# Shaping a nanobody against MAF1

The target was MAF1, a repressor of RNA polymerase III transcription, from Mucoromycota.

Target sequence: MKFLEYPNLEAINLALNFETPECRVHGRIEPYSCKAAGADKKLYKVIESKYDPSAQGILSPPDFDDVNSIRNIISPFGPMDQPASRKTLFYLIGTLNASFPDYDFADTKPEQFRKEPSVSIVVNSINATLLNLGNEQAVKELGLWEAINDLIDLEDSDVYSYNPESDSDPNDEEGGTLWSFNYFFFNRKLKRIVFFTMRGVSYGVITSEDGDMDDDNFSNTDDDQEGVGYPRKRSDMDDGYDDFVAGDMDML

Starting nanobody: QVQLVETGGGLVQPGGSLRLSCTASGFKIEFRNMHWVRQAPGKGLEWLSGIRLLSGVTFYADSVKGRFTISRDNAKNTLYLQMNSLQPDDTAVYFCAKEEKGVGSGILDYWGQGTQVTVSS

Predicted complex (target, then binder):
Amino acid sequence: MKFLEYPNLEAINLALNFETPECRVHGRIEPYSCKAAGADKKLYKVIESKYDPSAQGILSPPDFDDVNSIRNIISPFGPMDQPASRKTLFYLIGTLNASFPDYDFADTKPEQFRKEPSVSIVVNSINATLLNLGNEQAVKELGLWEAINDLIDLEDSDVYSYNPESDSDPNDEEGGTLWSFNYFFFNRKLKRIVFFTMRGVSYGVITSEDGDMDDDNFSNTDDDQEGVGYPRKRSDMDDGYDDFVAGDMDML
Amino acid sequence: QVQLVETGGGLVQPGGSLRLSCTASGFKIEFRNMHWVRQAPGKGLEWLSGIRLLSGVTFYADSVKGRFTISRDNAKNTLYLQMNSLQPDDTAVYFCAKEEKGVGSGILDYWGQGTQVTVSS
Repeated sequence: MKFLEYPNLEAINLALNFETPECRVHGRIEPYSCKAAGADKKLYKVIESKYDPSAQGILSPPDFDDVNSIRNIISPFGPMDQPASRKTLFYLIGTLNASFPDYDFADTKPEQFRKEPSVSIVVNSINATLLNLGNEQAVKELGLWEAINDLIDLEDSDVYSYNPESDSDPNDEEGGTLWSFNYFFFNRKLKRIVFFTMRGVSYGVITSEDGDMDDDNFSNTDDDQEGVGYPRKRSDMDDGYDDFVAGDMDML
Repeated sequence: QVQLVETGGGLVQPGGSLRLSCTASGFKIEFRNMHWVRQAPGKGLEWLSGIRLLSGVTFYADSVKGRFTISRDNAKNTLYLQMNSLQPDDTAVYFCAKEEKGVGSGILDYWGQGTQVTVSS
């Protein structure tokens, strides 16, 4: 997934970071093209090995119990033995990885996503949330939906949501994300995703950004409490490659 | 391919009411900023009202605020203008128009043919 520069989101994104009497709100809107970055090559292989029946070892007669359970998983993108469904999962996970670079979402399961019934329902929900938080400016004055629609043509878009298992993180109970949403506006013809993420954080918490999602359960270093940061995918440290311009943003 | 067709114009007495309709084809009105504009005989264009994509937030020119109401029915792909307390200086051709995509463009790129509203005693 490749981030798209769109200056008209700058004022909007600034306005999505604000305070209410009950919480501090952190929100952002990020447009992406569905182009593979260097790290996405590994992600693609991981997804294909999990769900492609023709992947190595799956061309032989499968174990019916395990394979049937995987193939019978109802995905919001369709059956996971179809290439189109795996491609959708790839783009959604790739977007999460690009938006949260300190975390690896490669093991995110299809059932952690939901296909929303319509763009209009999601827009109404987001607008209601912003109005209830007292942010009339974002809804009425800044052209939030005009900007998103210019990027992605919402009429021809699907919407997905990402709902992590929120009650499984005891650190959030103290530092506490009170609520959040994560929406993906996806236009398949344009090959674009607009990611809209927003959360309310309780006061009295110093939010540790990045590198501090130190859930030891996924086999970190032995000092798993702190200072454990590990390099981004330390076994697969992909430092980029020449034809992507590390300064492609400075070619403007 | 984009078409806008206004209906509901006619002759009305001062103080009367009319409801204009604008049926769109080739696009969904829910996903565009939509407007009503009028042109009185021998005069320039006057913007009257707008409704924003998705949110449905409405705007009015001071000359019609409180008398006119813009609305839409997304299922019928139809824009409405309810006009109350009509006066002779409301006599005009009334157009619906679609705004061009983009933040703050304000450019109306497609127009209907218009419907005549005449207010006379």

All structures and binding outcomes described here were computed, and none was measured.

## CDR1 and the target's glutamates

The first step put arginine in place of Lys28 and lysine in place of Asn33 in the nanobody's CDR1 (numbered sequentially along the chain). When these mutations entered the starting design, predicted binding declined sharply. Arg28 kept its predecessor's contact with target Glu155 and added a backbone hydrogen bond. Asn33 had hydrogen-bonded to target Glu146, which Lys33 only grazed despite its complementary charge. That loss may have mattered, though neither mutation was tested alone. The starting design remained the template, the best design so far.

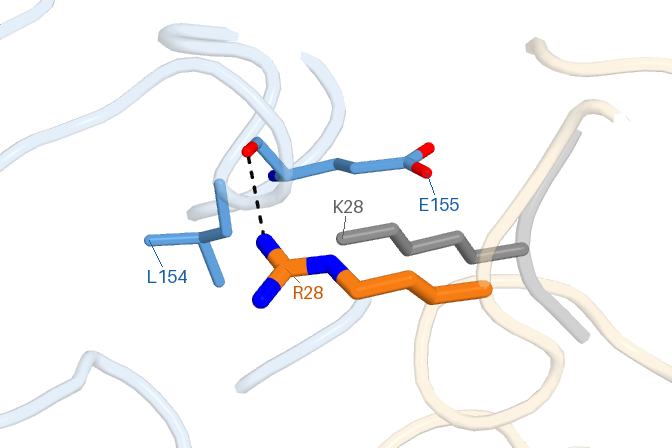
Arginine in place of Lys28 near target Leu154 and Glu155, with the old side chain gray, the new one orange and target residues blue. The close-ups each come from a single predicted structure, whose polar contacts are dashed; the text counts only contacts that most of the models share.

## CDR3 position 103 and the helix around target Glu146

With glutamine in place of Phe59 in CDR2 and tyrosine in place of Val103 in CDR3, predicted binding improved. Valine had rested against target Glu146 and Ala147. Tyrosine kept both, reached Asn8, Gly143 and Asp150, and hydrogen-bonded to the backbone of Leu142. Position 59 had no lasting target contact before or after, so the broad ring with its polar tip was the likelier contributor. Both mutations were carried forward.

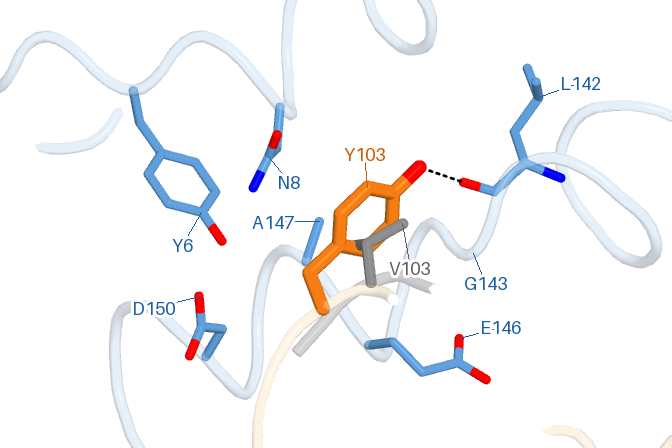
Tyrosine in place of Val103, with target Asn8, Leu142, Gly143, Glu146, Ala147 and Asp150.

Relative to this new template, arginine in place of Lys28 and isoleucine in place of Tyr103 weakened the modelled association. Isoleucine touched target Tyr6, Asn8, Ala147 and Asp150, but gave up Gly143, Glu146 and the bond to Leu142. Elsewhere, the binder's Glu30 lost its hydrogen bond to target Ser120. Arg28 again added a backbone bond to target Glu155, apparently too little to compensate.

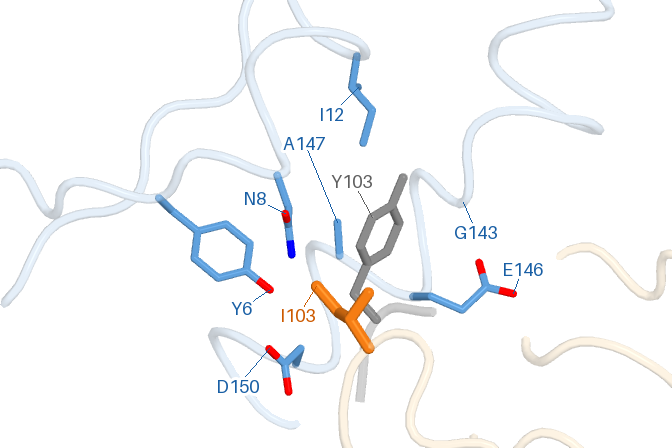
Isoleucine in place of Tyr103, with target Tyr6, Asn8, Ala147 and Asp150.

Carrying serine in place of Leu53 and phenylalanine in place of Tyr103, the nanobody was predicted to bind less well than the template. Leu53, in CDR2, had lain against target Glu146 and Asn149, whereas the small serine hardly reached the surface. Phenylalanine preserved most of the ring's contacts but had no hydroxyl to offer target Leu142. Either loss could have explained the decline.

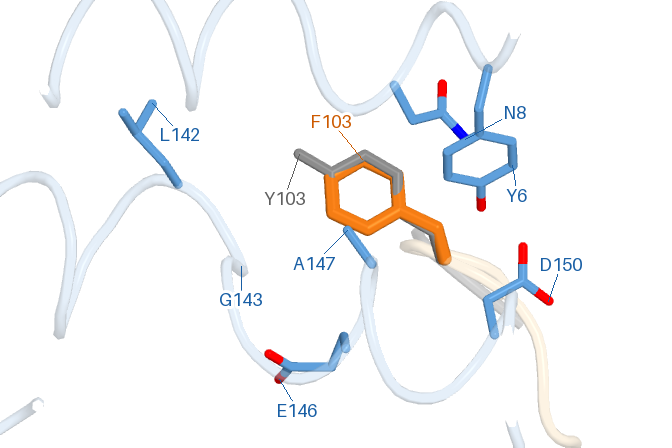
Phenylalanine in place of Tyr103, with target Asn8, Leu142, Gly143, Glu146 and Ala147.

## CDR2 beside target Lys140 and Val123

When leucine in place of Arg52 and proline in place of Leu54 were introduced, predicted binding fell steeply. In the template, Arg52 formed a salt bridge with target Glu146 and a hydrogen bond to the Lys140 backbone, while the binder's Leu54 leaned on target Val123. The mutant could not be placed reliably on the target, leaving its contacts unknown. Removing the charge and constraining the loop with proline were both plausible causes.

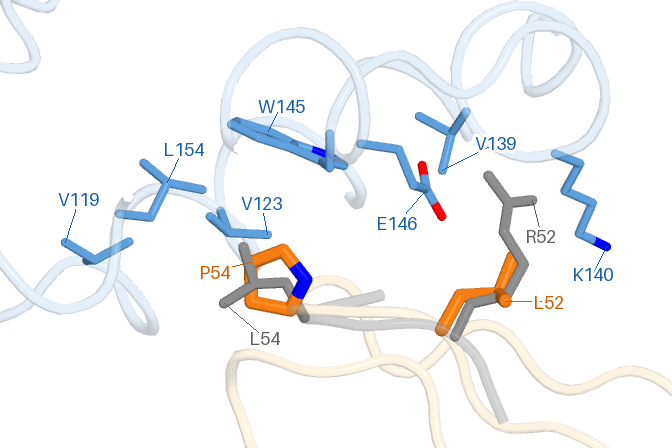
Leucine in place of Arg52 and proline in place of Leu54, with target Val123, Lys140, Trp145 and Glu146.

With tyrosine in place of Arg52 as the only mutation, computed binding weakened. Tyrosine found no stable partner, so both of arginine's links disappeared. The binder's Asn33 gained a hydrogen bond to target Glu146, but its Glu99 now sat close to that same negative side chain. This suggested that arginine both gripped the target and balanced an acidic neighborhood.

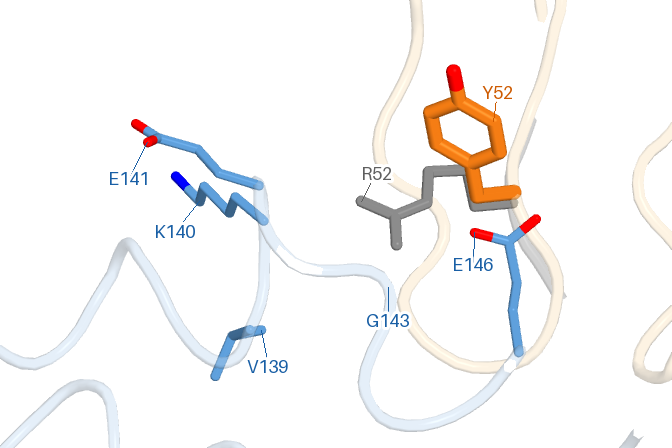
Tyrosine in place of Arg52, with target Lys140, Glu141 and Glu146.

## Around target Ser120, Val123 and Asn149

Compared with the template, histidine in place of Glu30 in CDR1 loosened the predicted association. Glutamate had hydrogen-bonded to target Ser120, which histidine merely brushed. A carboxylate on a flexible chain is a good acceptor for a serine hydroxyl, and the ring probably could not match that geometry. A new backbone bond between binder Lys28 and target Glu155 did not make up the difference.

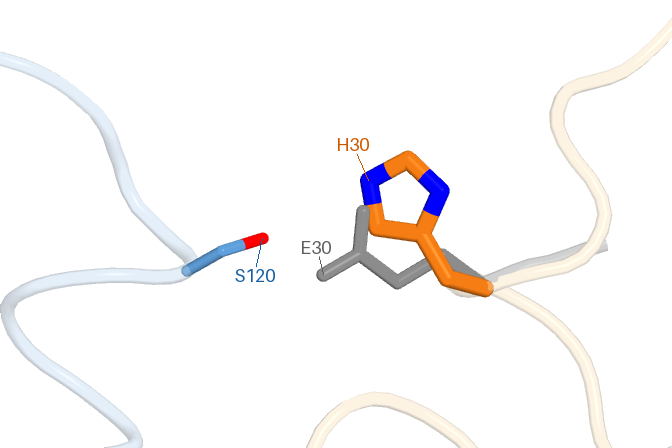
Histidine in place of Glu30 beside target Ser120.

Bearing tyrosine in place of Arg32 and tryptophan in place of Lys101, the nanobody was severely impaired in modelled binding. Arg32 had only skimmed the target, but Lys101 in CDR3 had bonded to the backbone of target Asn149, lain along Asp150 and formed a salt bridge with Asp153. No trustworthy arrangement of the mutant complex emerged. Trading positive charges for bulky rings presumably suited this acidic stretch poorly.

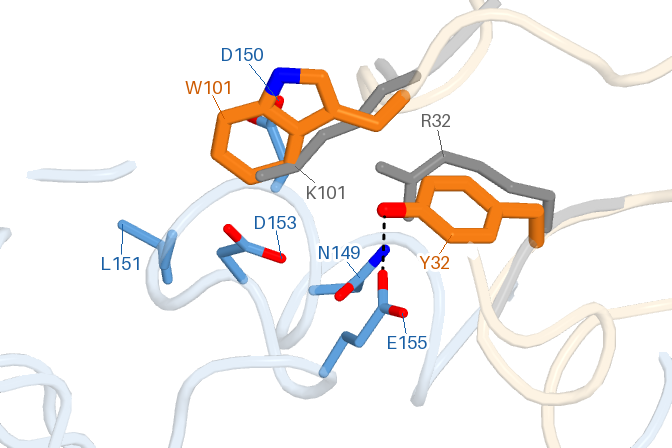
Tyrosine in place of Arg32 and tryptophan in place of Lys101, with target Asn149, Asp150, Asp153 and Glu155.

When glutamate was introduced in place of Leu54, predicted binding dropped sharply. The contacts explained little: glutamate still touched target Val123, while binder Leu53 gained target Trp145 and binder Lys101 stopped packing against target Asn149. A likely cost was pulling a charged group out of water and into the hydrophobic surroundings of Val123.

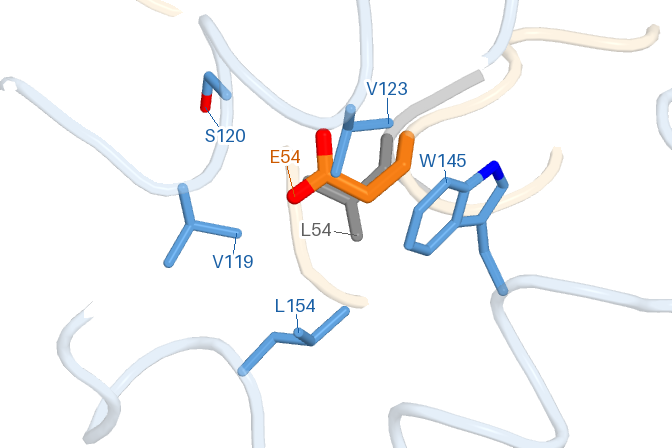
Glutamate in place of Leu54, with target Val119, Val123, Trp145 and Leu154.

With asparagine in place of Arg52 and methionine in place of Tyr103, computed binding weakened greatly. Asparagine hydrogen-bonded to target Glu146 but supplied neither the salt bridge nor the link to Lys140. Of tyrosine's target partners, methionine kept only Asn8 and Ala147. The binder's Phe31 and Lys101 also lost their hydrogen bonds to target Asn149, so the damage appeared to extend across all three loops.

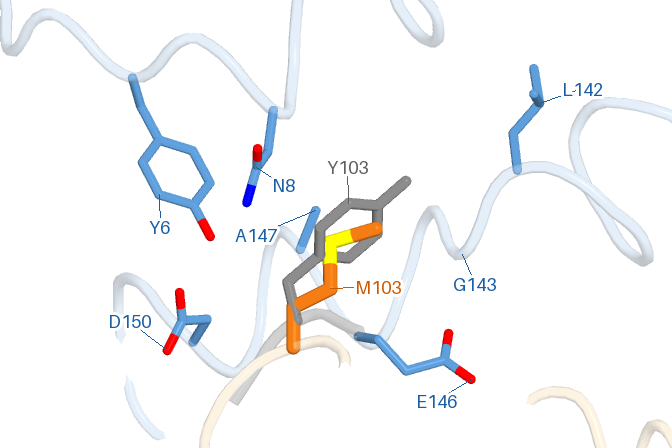
Methionine in place of Tyr103, with target Asn8, Leu142, Glu146 and Ala147.

Relative to the template, tyrosine in place of Glu30 weakened the predicted association. The ring lay against target Ser120 without reproducing the hydrogen bond. The binder's Leu53 picked up target Trp145, but it and Lys101 both lost packing against target Asn149. As with histidine, the result suggested that proximity to Ser120 was worth less than a bond to it.

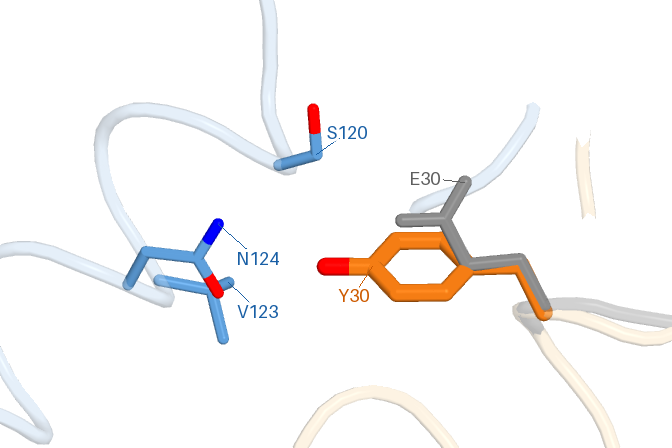
Tyrosine in place of Glu30, with target Ser120, Val123 and Asn124.

## CDR3 and its neighbors along target Leu142 to Asp153

Carrying arginine in place of Lys101, the nanobody was predicted to bind better than the template. Lysine had hydrogen-bonded to the backbone of target Asn149, and arginine reached the backbones of both Asn149 and Asp150, probably because its guanidinium group donates in several directions. The salt bridge to target Asp153 passed from position 101 to the binder's Arg32. Binder Lys28 also gained a backbone bond to target Glu155, and binder Leu53 met target Trp145. This design became the template.

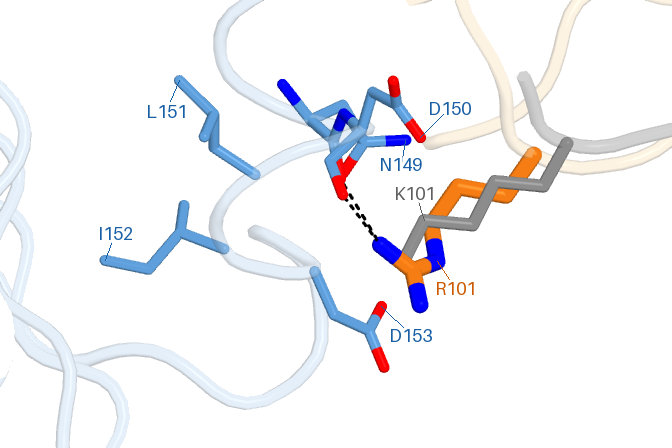
Arginine in place of Lys101, with target Asn149, Asp150 and Asp153.

When glutamate was put in place of Tyr103 in that template, modelled binding declined. Glutamate touched only target Glu146, abandoning Asn8, Gly143, Ala147 and the backbone bond to Leu142. As a lone mutation, it gave the most direct evidence for tyrosine's value, though repulsion from the acidic helix may have added to the cost of losing the ring.

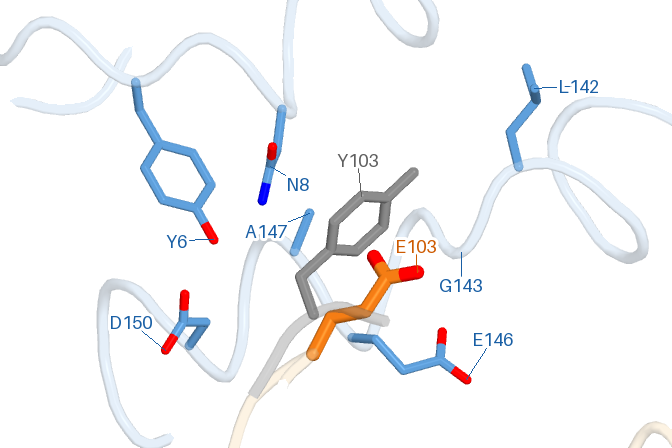
Glutamate in place of Tyr103, with target Asn8, Leu142, Glu146 and Asp150.

With isoleucine in place of Arg101, predicted binding weakened. This shorter, nonpolar side chain scarcely reached target Asn149 and Asp150 and could not hydrogen-bond to their backbones. The binder's Arg32 switched its salt bridge from target Asp153 to Glu155, and its Leu53 lost target Trp145. Position 101 seemed to need both length and hydrogen-bond donors.

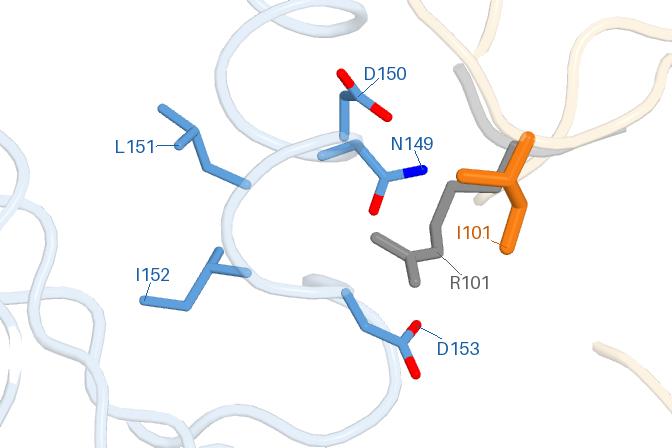
Isoleucine in place of Arg101, with target Asn149, Asp150 and Asp153.

Against the template, phenylalanine in place of Leu53 and asparagine in place of Tyr103 greatly weakened the computed association. Phenylalanine kept leucine's target partners, Trp145, Glu146 and Asn149. Asparagine exchanged tyrosine's whole footprint for a hydrogen bond to target Asp150. The binder's Arg52 and Val57 also let go of target Lys140, and its Phe31 lost the backbone bond to target Asn149. Extra bulk at 53, the missing ring at 103, or both may have shifted the fit.

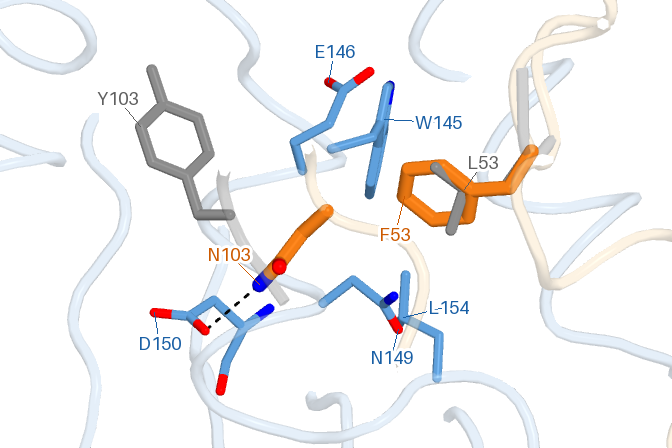
Phenylalanine in place of Leu53 and asparagine in place of Tyr103, with the old binder laid onto the new pose near target Trp145, Glu146, Asn149 and Asp150.

Carrying threonine in place of Arg32 and leucine in place of Tyr103, the nanobody fell below the template in predicted binding. Threonine made no persistent contact, forfeiting the salt bridge to target Asp153. Leucine covered target Asn8, Gly143 and Ala147 but missed Glu146 and the bond to Leu142. Backbone bonds from the binder's Lys28 and Phe31 vanished too, and the decline could not be assigned to either mutation alone.

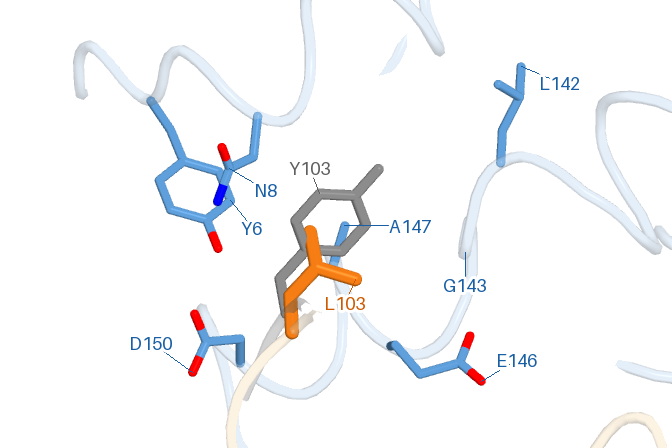
Leucine in place of Tyr103, with target Asn8, Leu142, Gly143, Glu146 and Ala147.

## The interface as a whole

The best design carried glutamine in place of Phe59, arginine in place of Lys101 and tyrosine in place of Val103. It was predicted to bind far better than the starting nanobody, with a confidently modelled interface.

Final nanobody: QVQLVETGGGLVQPGGSLRLSCTASGFKIEFRNMHWVRQAPGKGLEWLSGIRLLSGVTQYADSVKGRFTISRDNAKNTLYLQMNSLQPDDTAVYFCAKEERGYGSGILDYWGQGTQVTVSS

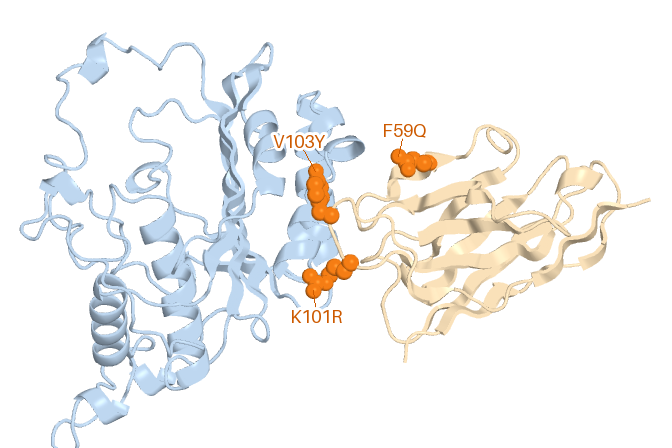
The whole final complex, with the target pale blue, the binder pale orange and the side chains that differ from the start as orange spheres.

The predictions favored a binder that met MAF1's acidic surface with long, positive side chains. Arg52 joined target Glu146 and the Lys140 backbone, Arg101 bonded to the backbones of target Asn149 and Asp150, and Arg32 paired with target Asp153. Single mutations supported arginine at 52 and 101, whereas 32 was never changed alone. At binder position 103, the preference was for tyrosine, combining a broad ring with a hydroxyl able to bond to target Leu142. Every design that replaced it fared worse, although most carried a second mutation.

Around this core, the models favored a hydrogen-bond acceptor, glutamate, at binder position 30 opposite target Ser120, and a hydrophobic leucine at 54 against target Val123. The binder's Leu53 and Phe31 supplied further packing, though the former was changed only in pairs and the latter never. Its Gln59 had no demonstrated role.

The changes to avoid, by these predictions, were negative charge at binder positions 54 or 103, uncharged replacements at 52 or 101, and rings that sacrificed the hydrogen bond at 30.